# Editing a minibinder against a DUF4351 domain-containing protein

A glutamate stood out at this site, a negative charge right beside a helical surface of valine, alanine and leucine. It belonged to our target, a DUF4351 domain-containing protein from Chroococcales.

The target sequence: MERGKEIGELRGMERGKEIGVLEKSRDAIKTVLTVRFGEISSEIEEIIGKMTNPTILEELLKLAATANSLAEFRQSLARIQ

The starting minibinder, 73 residues long: SREEMVKILEKIKKIVEKVDDPDLKEVLRILSKIFDDVADDDDGNEAVDSFLKVLLEVMIELIKRYIRKIANN

Predicted structure:
Amino acid sequence: MERGKEIGELRGMERGKEIGVLEKSRDAIKTVLTVRFGEISSEIEEIIGKMTNPTILEELLKLAATANSLAEFRQSLARIQ
Amino acid sequence: SREEMVKILEKIKKIVEKVDDPDLKEVLRILSKIFDDVADDDDGNEAVDSFLKVLLEVMIELIKRYIRKIANN
Repeated sequence: MERGKEIGELRGMERGKEIGVLEKSRDAIKTVLTVRFGEISSEIEEIIGKMTNPTILEELLKLAATANSLAEFRQSLARIQ
Repeated sequence: SREEMVKILEKIKKIVEKVDDPDLKEVLRILSKIFDDVADDDDGNEAVDSFLKVLLEVMIELIKRYIRKIANN
């Protein structure tokens, strides 16, 4: 019982860190897009805000830096959904 | 490794001092702060390390694009 509770607490702490990284990933994406392309639409913010797959968020962060336009980013985002 | 990533970030910070594009400089400063804040809260989580690596790759890519634009003008 005590071992099981301790393991559950450690897993909860690791999950909390993973959730925190998701939020920081979303912040980073929005920062890069805003600086490169200006204000981003609430539609894009909402889609990014609902994204829970860390691998996809990492690819979106890379795309935010490499896309040649916000339209290109939006098209790629639509294909992921 | 985390140690290698910290060294890379130190080099990026020095490059940022020389960047003449104020918007790019601000983005790189913000991403550097996100890196520092996240690294300070963690000591080895795999998801954190993956995110930190991607942050560095993004900063490097932005710097490379900046340097190429300057070199082409």

Every structure and outcome here came from computation, and none from measurement. A script chose the edits, applying each round's to the best design so far, the current lead.

That glutamate was the target's Glu58, and at the start it accepted a hydrogen bond from Ser50, in the binder's third helix. From the same helix, Phe51, Val54, Val58 and Leu62 lay across target residues including Val21, Leu61 and Ala65. The binder's second helix covered the target from Lys24 to Val35, and the loop between the two helices reached the target's Glu14 and Lys17.

1. We began with leucine in place of Phe51 and histidine in place of Val58, both in the binder's third helix. The predicted verdict was a large loss. Phe51 had rested against the target's Val21, Lys24 and Ser25, and Val58 against its Leu61 and Ala65. The variant could not be placed reliably, so there were no new contacts to read. A smaller side chain at one spot or a polar ring at the other might have spoiled the packing.

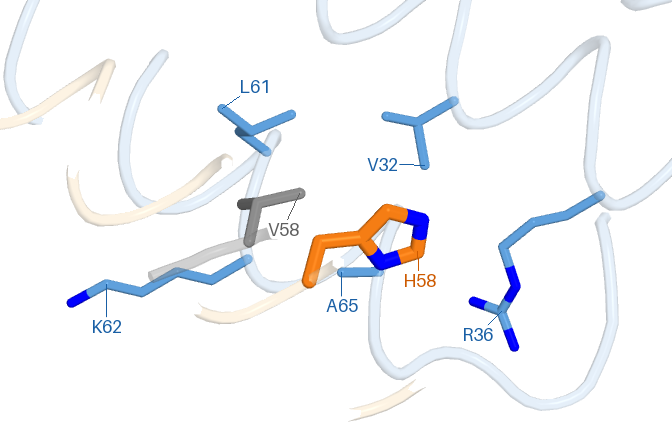
Histidine in place of binder Val58, with the old side chain gray, the new one orange, and target residues including Val32, Leu61 and Ala65 blue. The close-ups each come from a single predicted structure, whose polar contacts are dashed; the text goes by what most predictions agree on, which may be fewer bonds.

2. For the variant with arginine in place of Ala47, in the third helix, predicted binding improved. Alanine had only grazed the target's Glu18 and Val21. Arginine lay against the target's Glu18 and Pro54 and formed a salt bridge with its Glu58. A long, positive side chain plausibly suited this acidic neighborhood, offering both reach and a complementary charge. The edit was carried forward in the current lead.

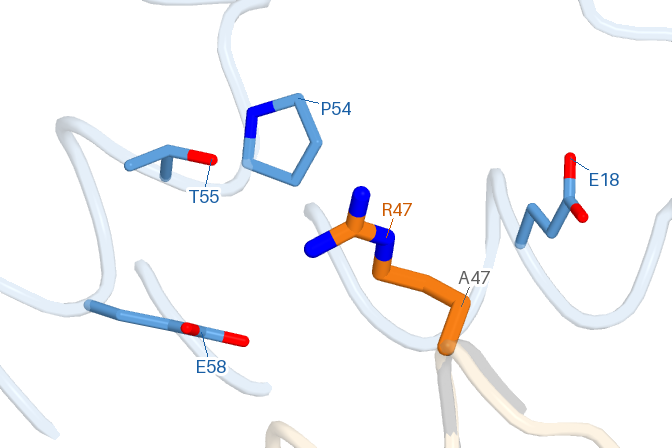
Arginine in place of binder Ala47, with target Glu18, Pro54, Thr55 and Glu58.

3. When it came to alanine in place of Phe51 and glutamine in place of Leu62, modelled binding suffered badly. These third-helix edits removed the ring that had covered the target's Val21, Lys24 and Ser25, and put an amide where leucine had met its Ala65. Again, no trustworthy arrangement of the complex emerged. Lost hydrophobic contact was a reasonable explanation, though neither edit could be blamed individually.

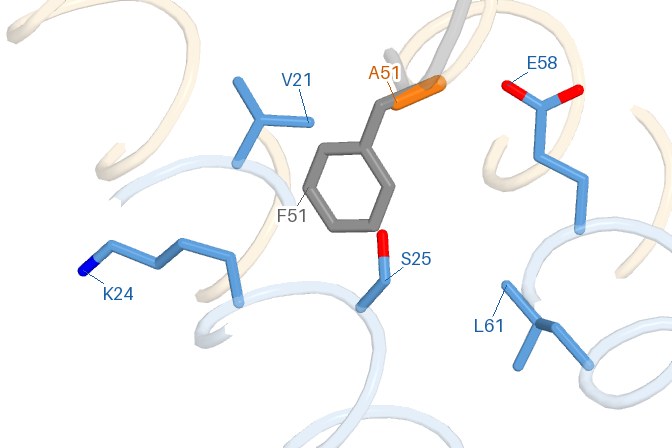
Alanine in place of binder Phe51, with target Val21, Lys24, Ser25, Glu58 and Leu61.

4. Bearing aspartate in place of Asn45 in the loop and arginine in place of Glu57 in the third helix, the binder was predicted to bind far less strongly. In the current lead, Asn45 only brushed the target's Glu18, while Glu57 had a salt bridge with its Lys62. Both replacements sat near like charges, aspartate by the target's Glu14 and arginine by that same lysine, so repulsion probably contributed. The binder's Arg47 also left the target's Pro54 and Glu58 to pair with its Glu18.

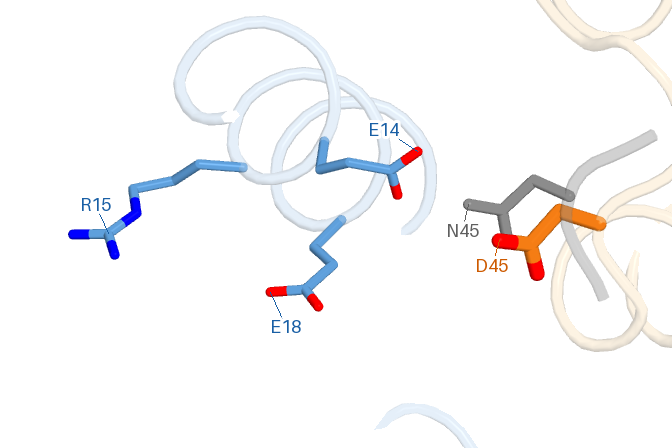
Aspartate in place of binder Asn45, with target Glu14, Arg15 and Glu18.

5. This round tested glutamate in place of Asp23 in the second helix and arginine in place of Leu55 in the third. The computed verdict was a large loss. Both original residues had made only glancing contact. Now the glutamate lay against the target's Val35 and Arg36, hydrogen bonding to the latter's backbone, and the arginine met the target's Leu61 and hydrogen bonded to its Ser25. But the binder's Leu31 lost target Ala28, and its Arg47 lost target Pro54 and Glu58. A bulky charge near the hydrophobic center may have disturbed more than the new bonds repaid.

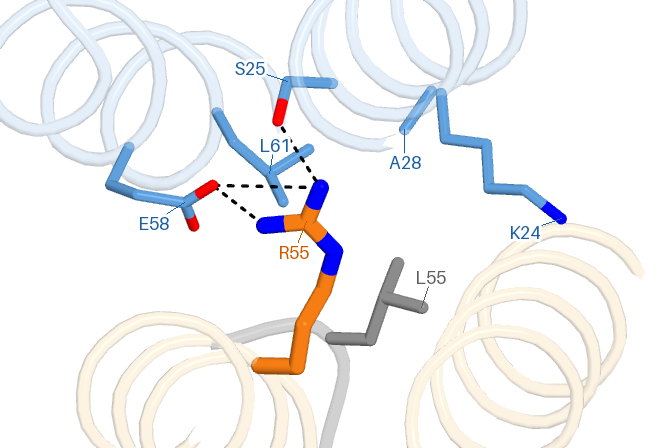
Arginine in place of binder Leu55, with target residues including Ser25, Ala28 and Leu61.

6. For the variant with only glutamate in place of Asp23, binding was expected to deteriorate. Like the aspartate, it scarcely reached the target's Val35, so the local contacts did not explain the result, although the distant salt bridge from binder Arg47 to target Glu58 disappeared. The loss was smaller than in the previous round, suggesting that arginine at binder position 55 had done additional harm there.

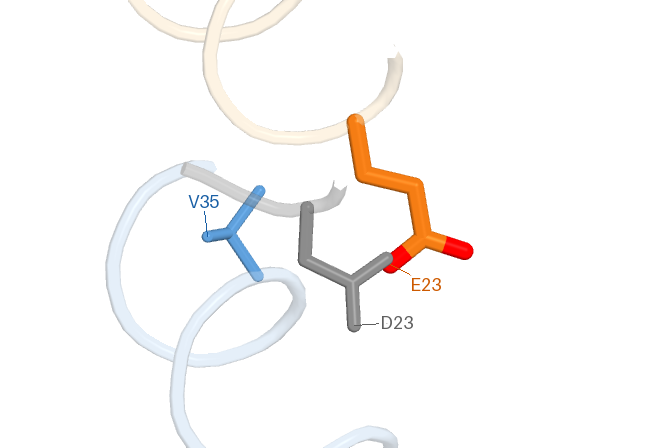
Glutamate in place of binder Asp23, with target Val35.

7. As for aspartate in place of Ser50, in the third helix, predicted binding suffered. Serine had donated a hydrogen bond to the target's Glu58, whereas aspartate hardly met it. A charged carboxylate cannot donate that bond and would tend to repel a glutamate. That may also have been why the binder's Arg47 lost its bridge to the same residue. Farther along, binder Val58 came away from target Ala65.

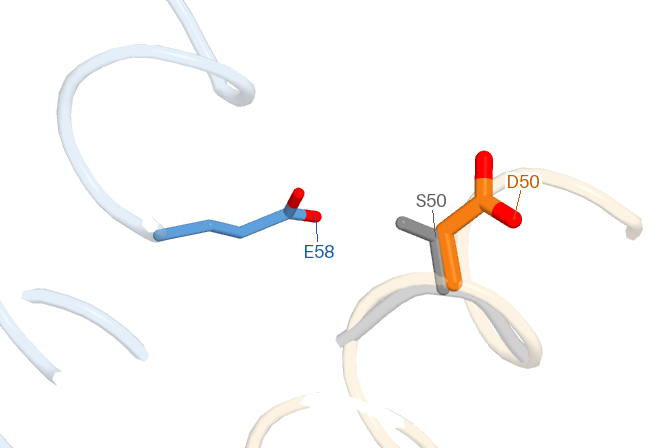
Aspartate in place of binder Ser50, with target Glu58.

8. With threonine in place of Asn45 in the loop and glutamine in place of Val48 in the third helix, the binder was predicted to bind more strongly. Little changed locally: position 45 traded a faint contact with target Glu18 for one with target Lys17, and glutamine lay on the target's Val21 as valine had. Elsewhere, the binder's Asp37 and Asp41 gained salt bridges to the target's Lys24 and Lys17, respectively, and its Ile34 reached target Asp27. Meanwhile the binder's Asp42, Arg47 and Glu57 lost their bridges. The benefit may have come from resettling around the loop, and neither edit could take sole credit. Both joined Arg47 in the current lead.

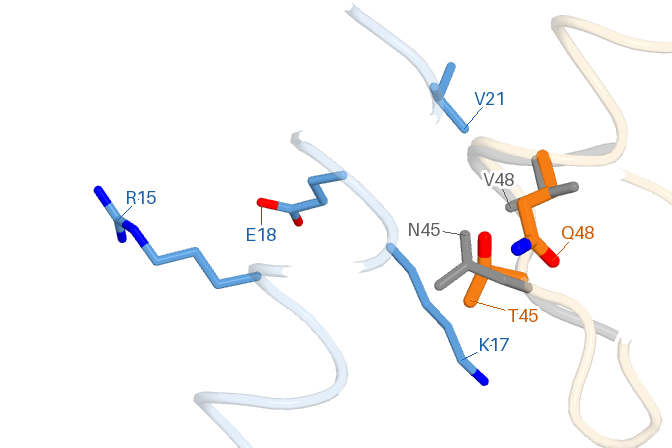
Glutamine in place of binder Val48 and threonine in place of binder Asn45, with target Arg15, Lys17, Glu18 and Val21.

9. Next came isoleucine in place of Val58, in the third helix. The predicted verdict was a large loss. Valine had sat against the target's Leu61 and Ala65; isoleucine kept the leucine but exchanged the alanine for Lys62. On the second helix, binder Val27 lost target Thr31 and binder Leu31 lost target Ala28 and Val32, while binder Glu26 picked up target Val35. One extra carbon had apparently been enough to shift the neighboring helix's fit.

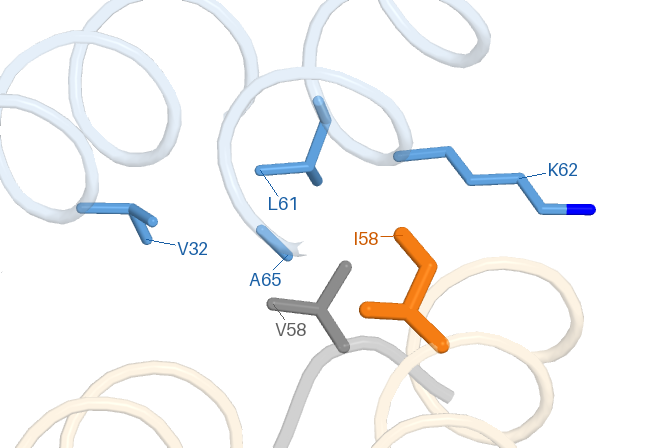
Isoleucine in place of binder Val58, with target Val32, Leu61, Lys62 and Ala65.

10. For the variant with valine in place of Arg47 and isoleucine in place of Val58, computed binding deteriorated sharply. Arginine had been lying against the target's Val21 and Pro54, whereas the shorter valine met its Glu18 and Val21. Isoleucine behaved as before, with the same second-helix contacts lost. Since it had caused a large loss alone, this round said little about binder position 47.

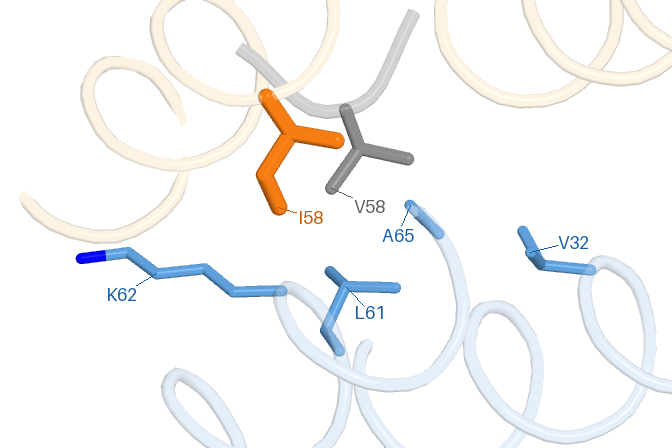
Isoleucine in place of binder Val58 in the paired variant, with target Val32, Leu61, Lys62 and Ala65.

11. On the matter of methionine in place of Val54, in the third helix, modelled binding suffered greatly. Valine had nestled among the target's Glu58, Leu61 and Lys62, and methionine kept only the first two. One missing contact hardly explained so large a drop. Perhaps a compact, branched side chain fitted this spot better than a long, flexible one.

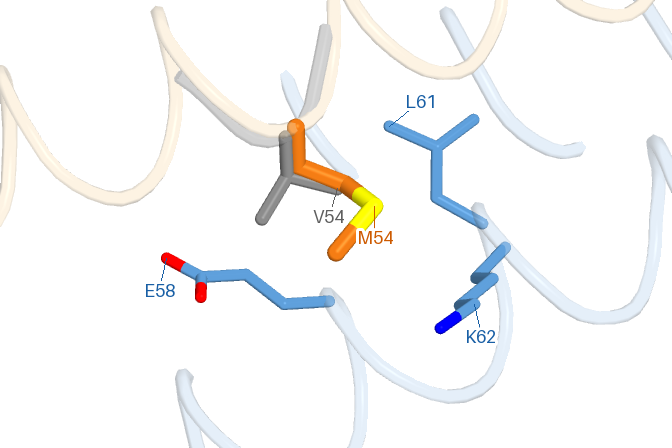
Methionine in place of binder Val54, with target Glu58, Leu61 and Lys62.

12. Carrying leucine in place of Val58, the binder was expected to hold the target far less strongly. Leucine retained the target's Leu61 and Ala65 and added its Lys62. Yet the binder's Val27 and Leu31 lost the same contacts as with isoleucine. Keeping target Ala65 was therefore not enough. The likelier problem was bulk, with either larger side chain propping the second helix away from the target.

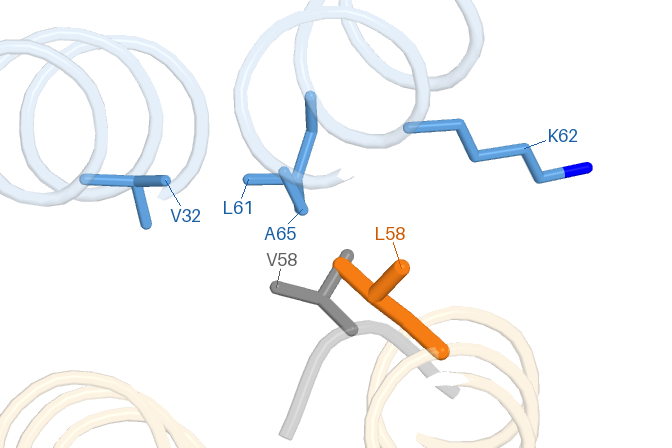
Leucine in place of binder Val58, with target Val32, Leu61, Lys62 and Ala65.

13. This round paired isoleucine in place of Asp23 with tyrosine in place of Ser50. The computed verdict was a large loss. Isoleucine settled against the target's Val35 and Arg36, where aspartate had made almost no contact. Tyrosine leaned on the target's Glu58 without serine's hydrogen bond. Despite some added packing elsewhere, the binder's Val27, Leu31 and Ile34 lost the target's Thr31, Ala28 and Asp27, respectively. The new side chains may have displaced the existing fit, but their effects could not be separated.

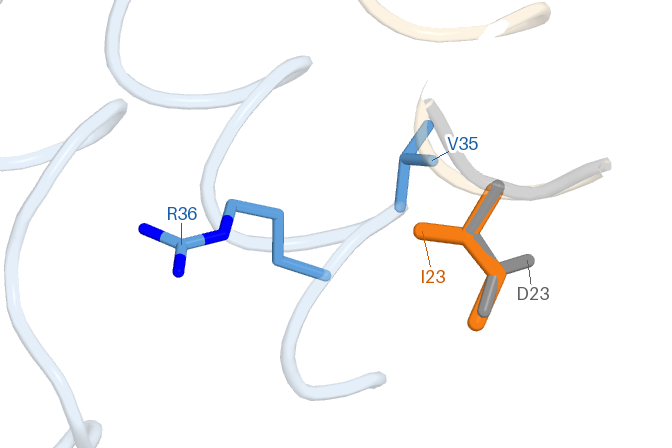
Isoleucine in place of binder Asp23, with the old binder overlaid on the new pose beside target Val35 and Arg36.

14. For the variant with arginine in place of Glu61, in the third helix, predicted binding declined. Glutamate had rested on the target's Ala65 and Thr66. Arginine kept only the threonine, and the binder's own Arg65 stopped packing against that residue. Two arginines a helical turn apart may have repelled each other and loosened this end of the interface.

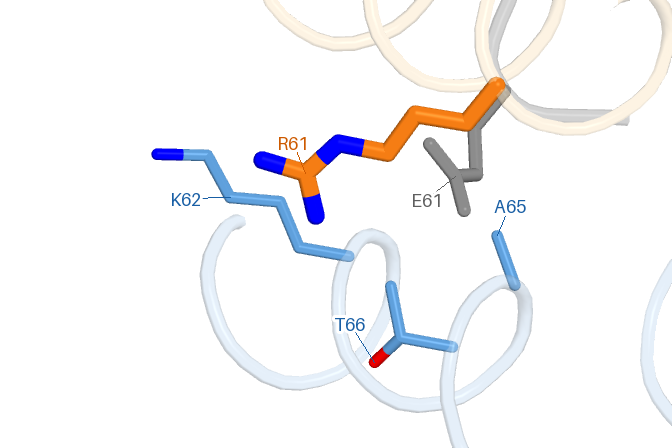
Arginine in place of binder Glu61, with target Lys62, Ala65 and Thr66.

15. As for phenylalanine in place of Leu31, in the second helix, modelled binding suffered. The ring kept leucine's contacts with the target's Ala28 and Val32 and added its Thr31. However, binder Ile34 lost target Asp27 and Ala28, and binder Asp37 lost its salt bridge to target Lys24. The larger residue seemed to gain its contact at the expense of the next turns of the helix.

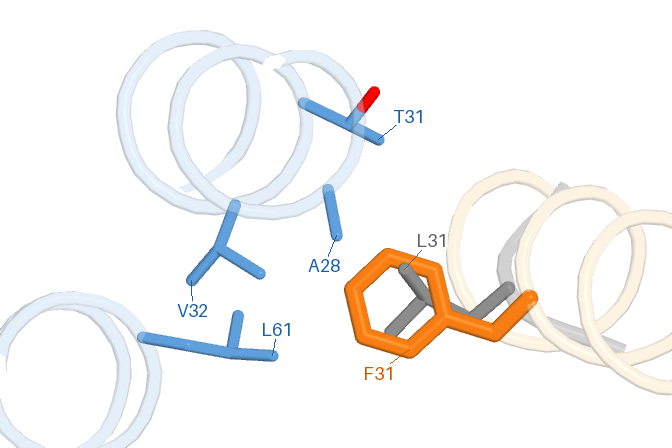
Phenylalanine in place of binder Leu31, with target Ala28, Thr31, Val32 and Leu61.

16. Bearing isoleucine in place of both Val58 and Leu62, the binder was predicted to bind much less strongly. Position 58 again exchanged the target's Ala65 for its Lys62, with the familiar second-helix losses. At position 62, leucine had touched the target's Val32 and Ala65, and isoleucine reached only the alanine. The edit at 58 could have accounted for the result, leaving the cost of the other uncertain.

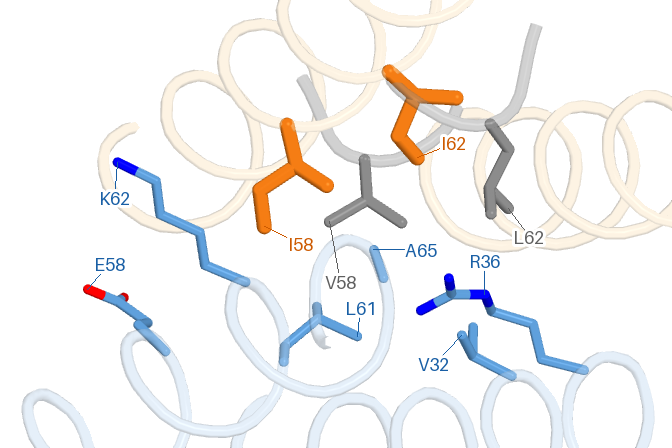
Isoleucine in place of binder Val58 and Leu62, with target residues including Val32, Leu61, Lys62 and Ala65.

17. Then came lysine in place of Arg47 and tyrosine in place of Phe51. The predicted verdict was a large loss. Lysine kept the charge but found no lasting contact, where arginine had met the target's Val21 and Pro54. Tyrosine stayed on the target's Val21 and Ser25 but lost its Lys24 and a backbone hydrogen bond with its Glu58. Binder Glu57 regained its bridge to target Lys62, while binder Asp41 lost its bridge to target Lys17 and second-helix packing thinned. Either the missing guanidinium group or the added hydroxyl might have been responsible.

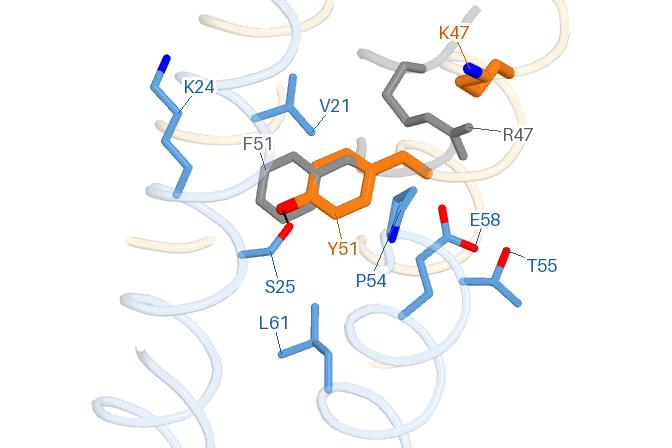
Tyrosine in place of binder Phe51 and lysine in place of binder Arg47, with target residues including Val21, Lys24, Ser25, Pro54 and Glu58.

The best design overall was thus the lead from round 8, with threonine in place of Asn45, arginine in place of Ala47 and glutamine in place of Val48. It was predicted to bind better than the start, and its interface was modelled with confidence.

Its sequence: SREEMVKILEKIKKIVEKVDDPDLKEVLRILSKIFDDVADDDDGTERQDSFLKVLLEVMIELIKRYIRKIANN

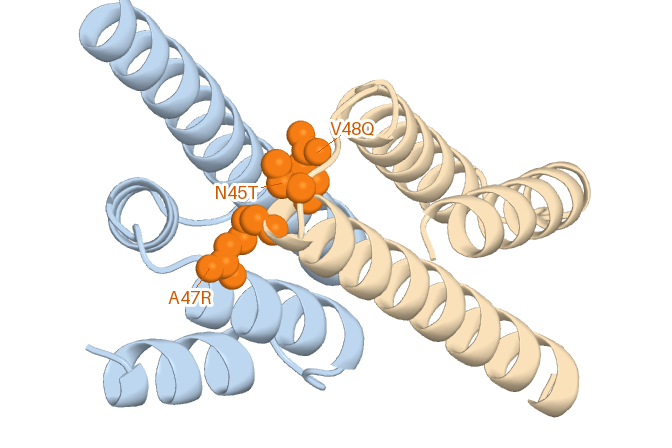
The whole final complex, with the target pale blue, the binder pale orange, and the changed binder side chains Thr45, Arg47 and Gln48 as orange spheres.

So what did this target want? The predictions favored a closely fitted hydrophobic center. On the binder's third helix, that meant phenylalanine at 51 against target Val21, Lys24 and Ser25, compact valines at 54 and 58 beside target Leu61, and leucine at 62 against target Val32 and Ala65. The evidence was firmest at 58, whereas 51 and 62 were never edited alone. On the second helix, the predictions preferred leucine to phenylalanine at 31, with the binder's Val27 and Ile34 packed on either side.

Around that center, they favored polar binder residues: arginine at 47, serine at 50 to hydrogen bond with target Glu58, glutamate at 61, and threonine at 45 together with glutamine at 48. In the best model, binder aspartates also paired with the target's Lys17 and Lys24.

They disfavored larger side chains at binder positions 31, 54 and 58, glutamate at 23, probably arginine at 55, and like charges facing the target's Glu14, Glu58 or Lys62. Above all, they disfavored gaining a local contact at the cost of the second helix's packing against the target.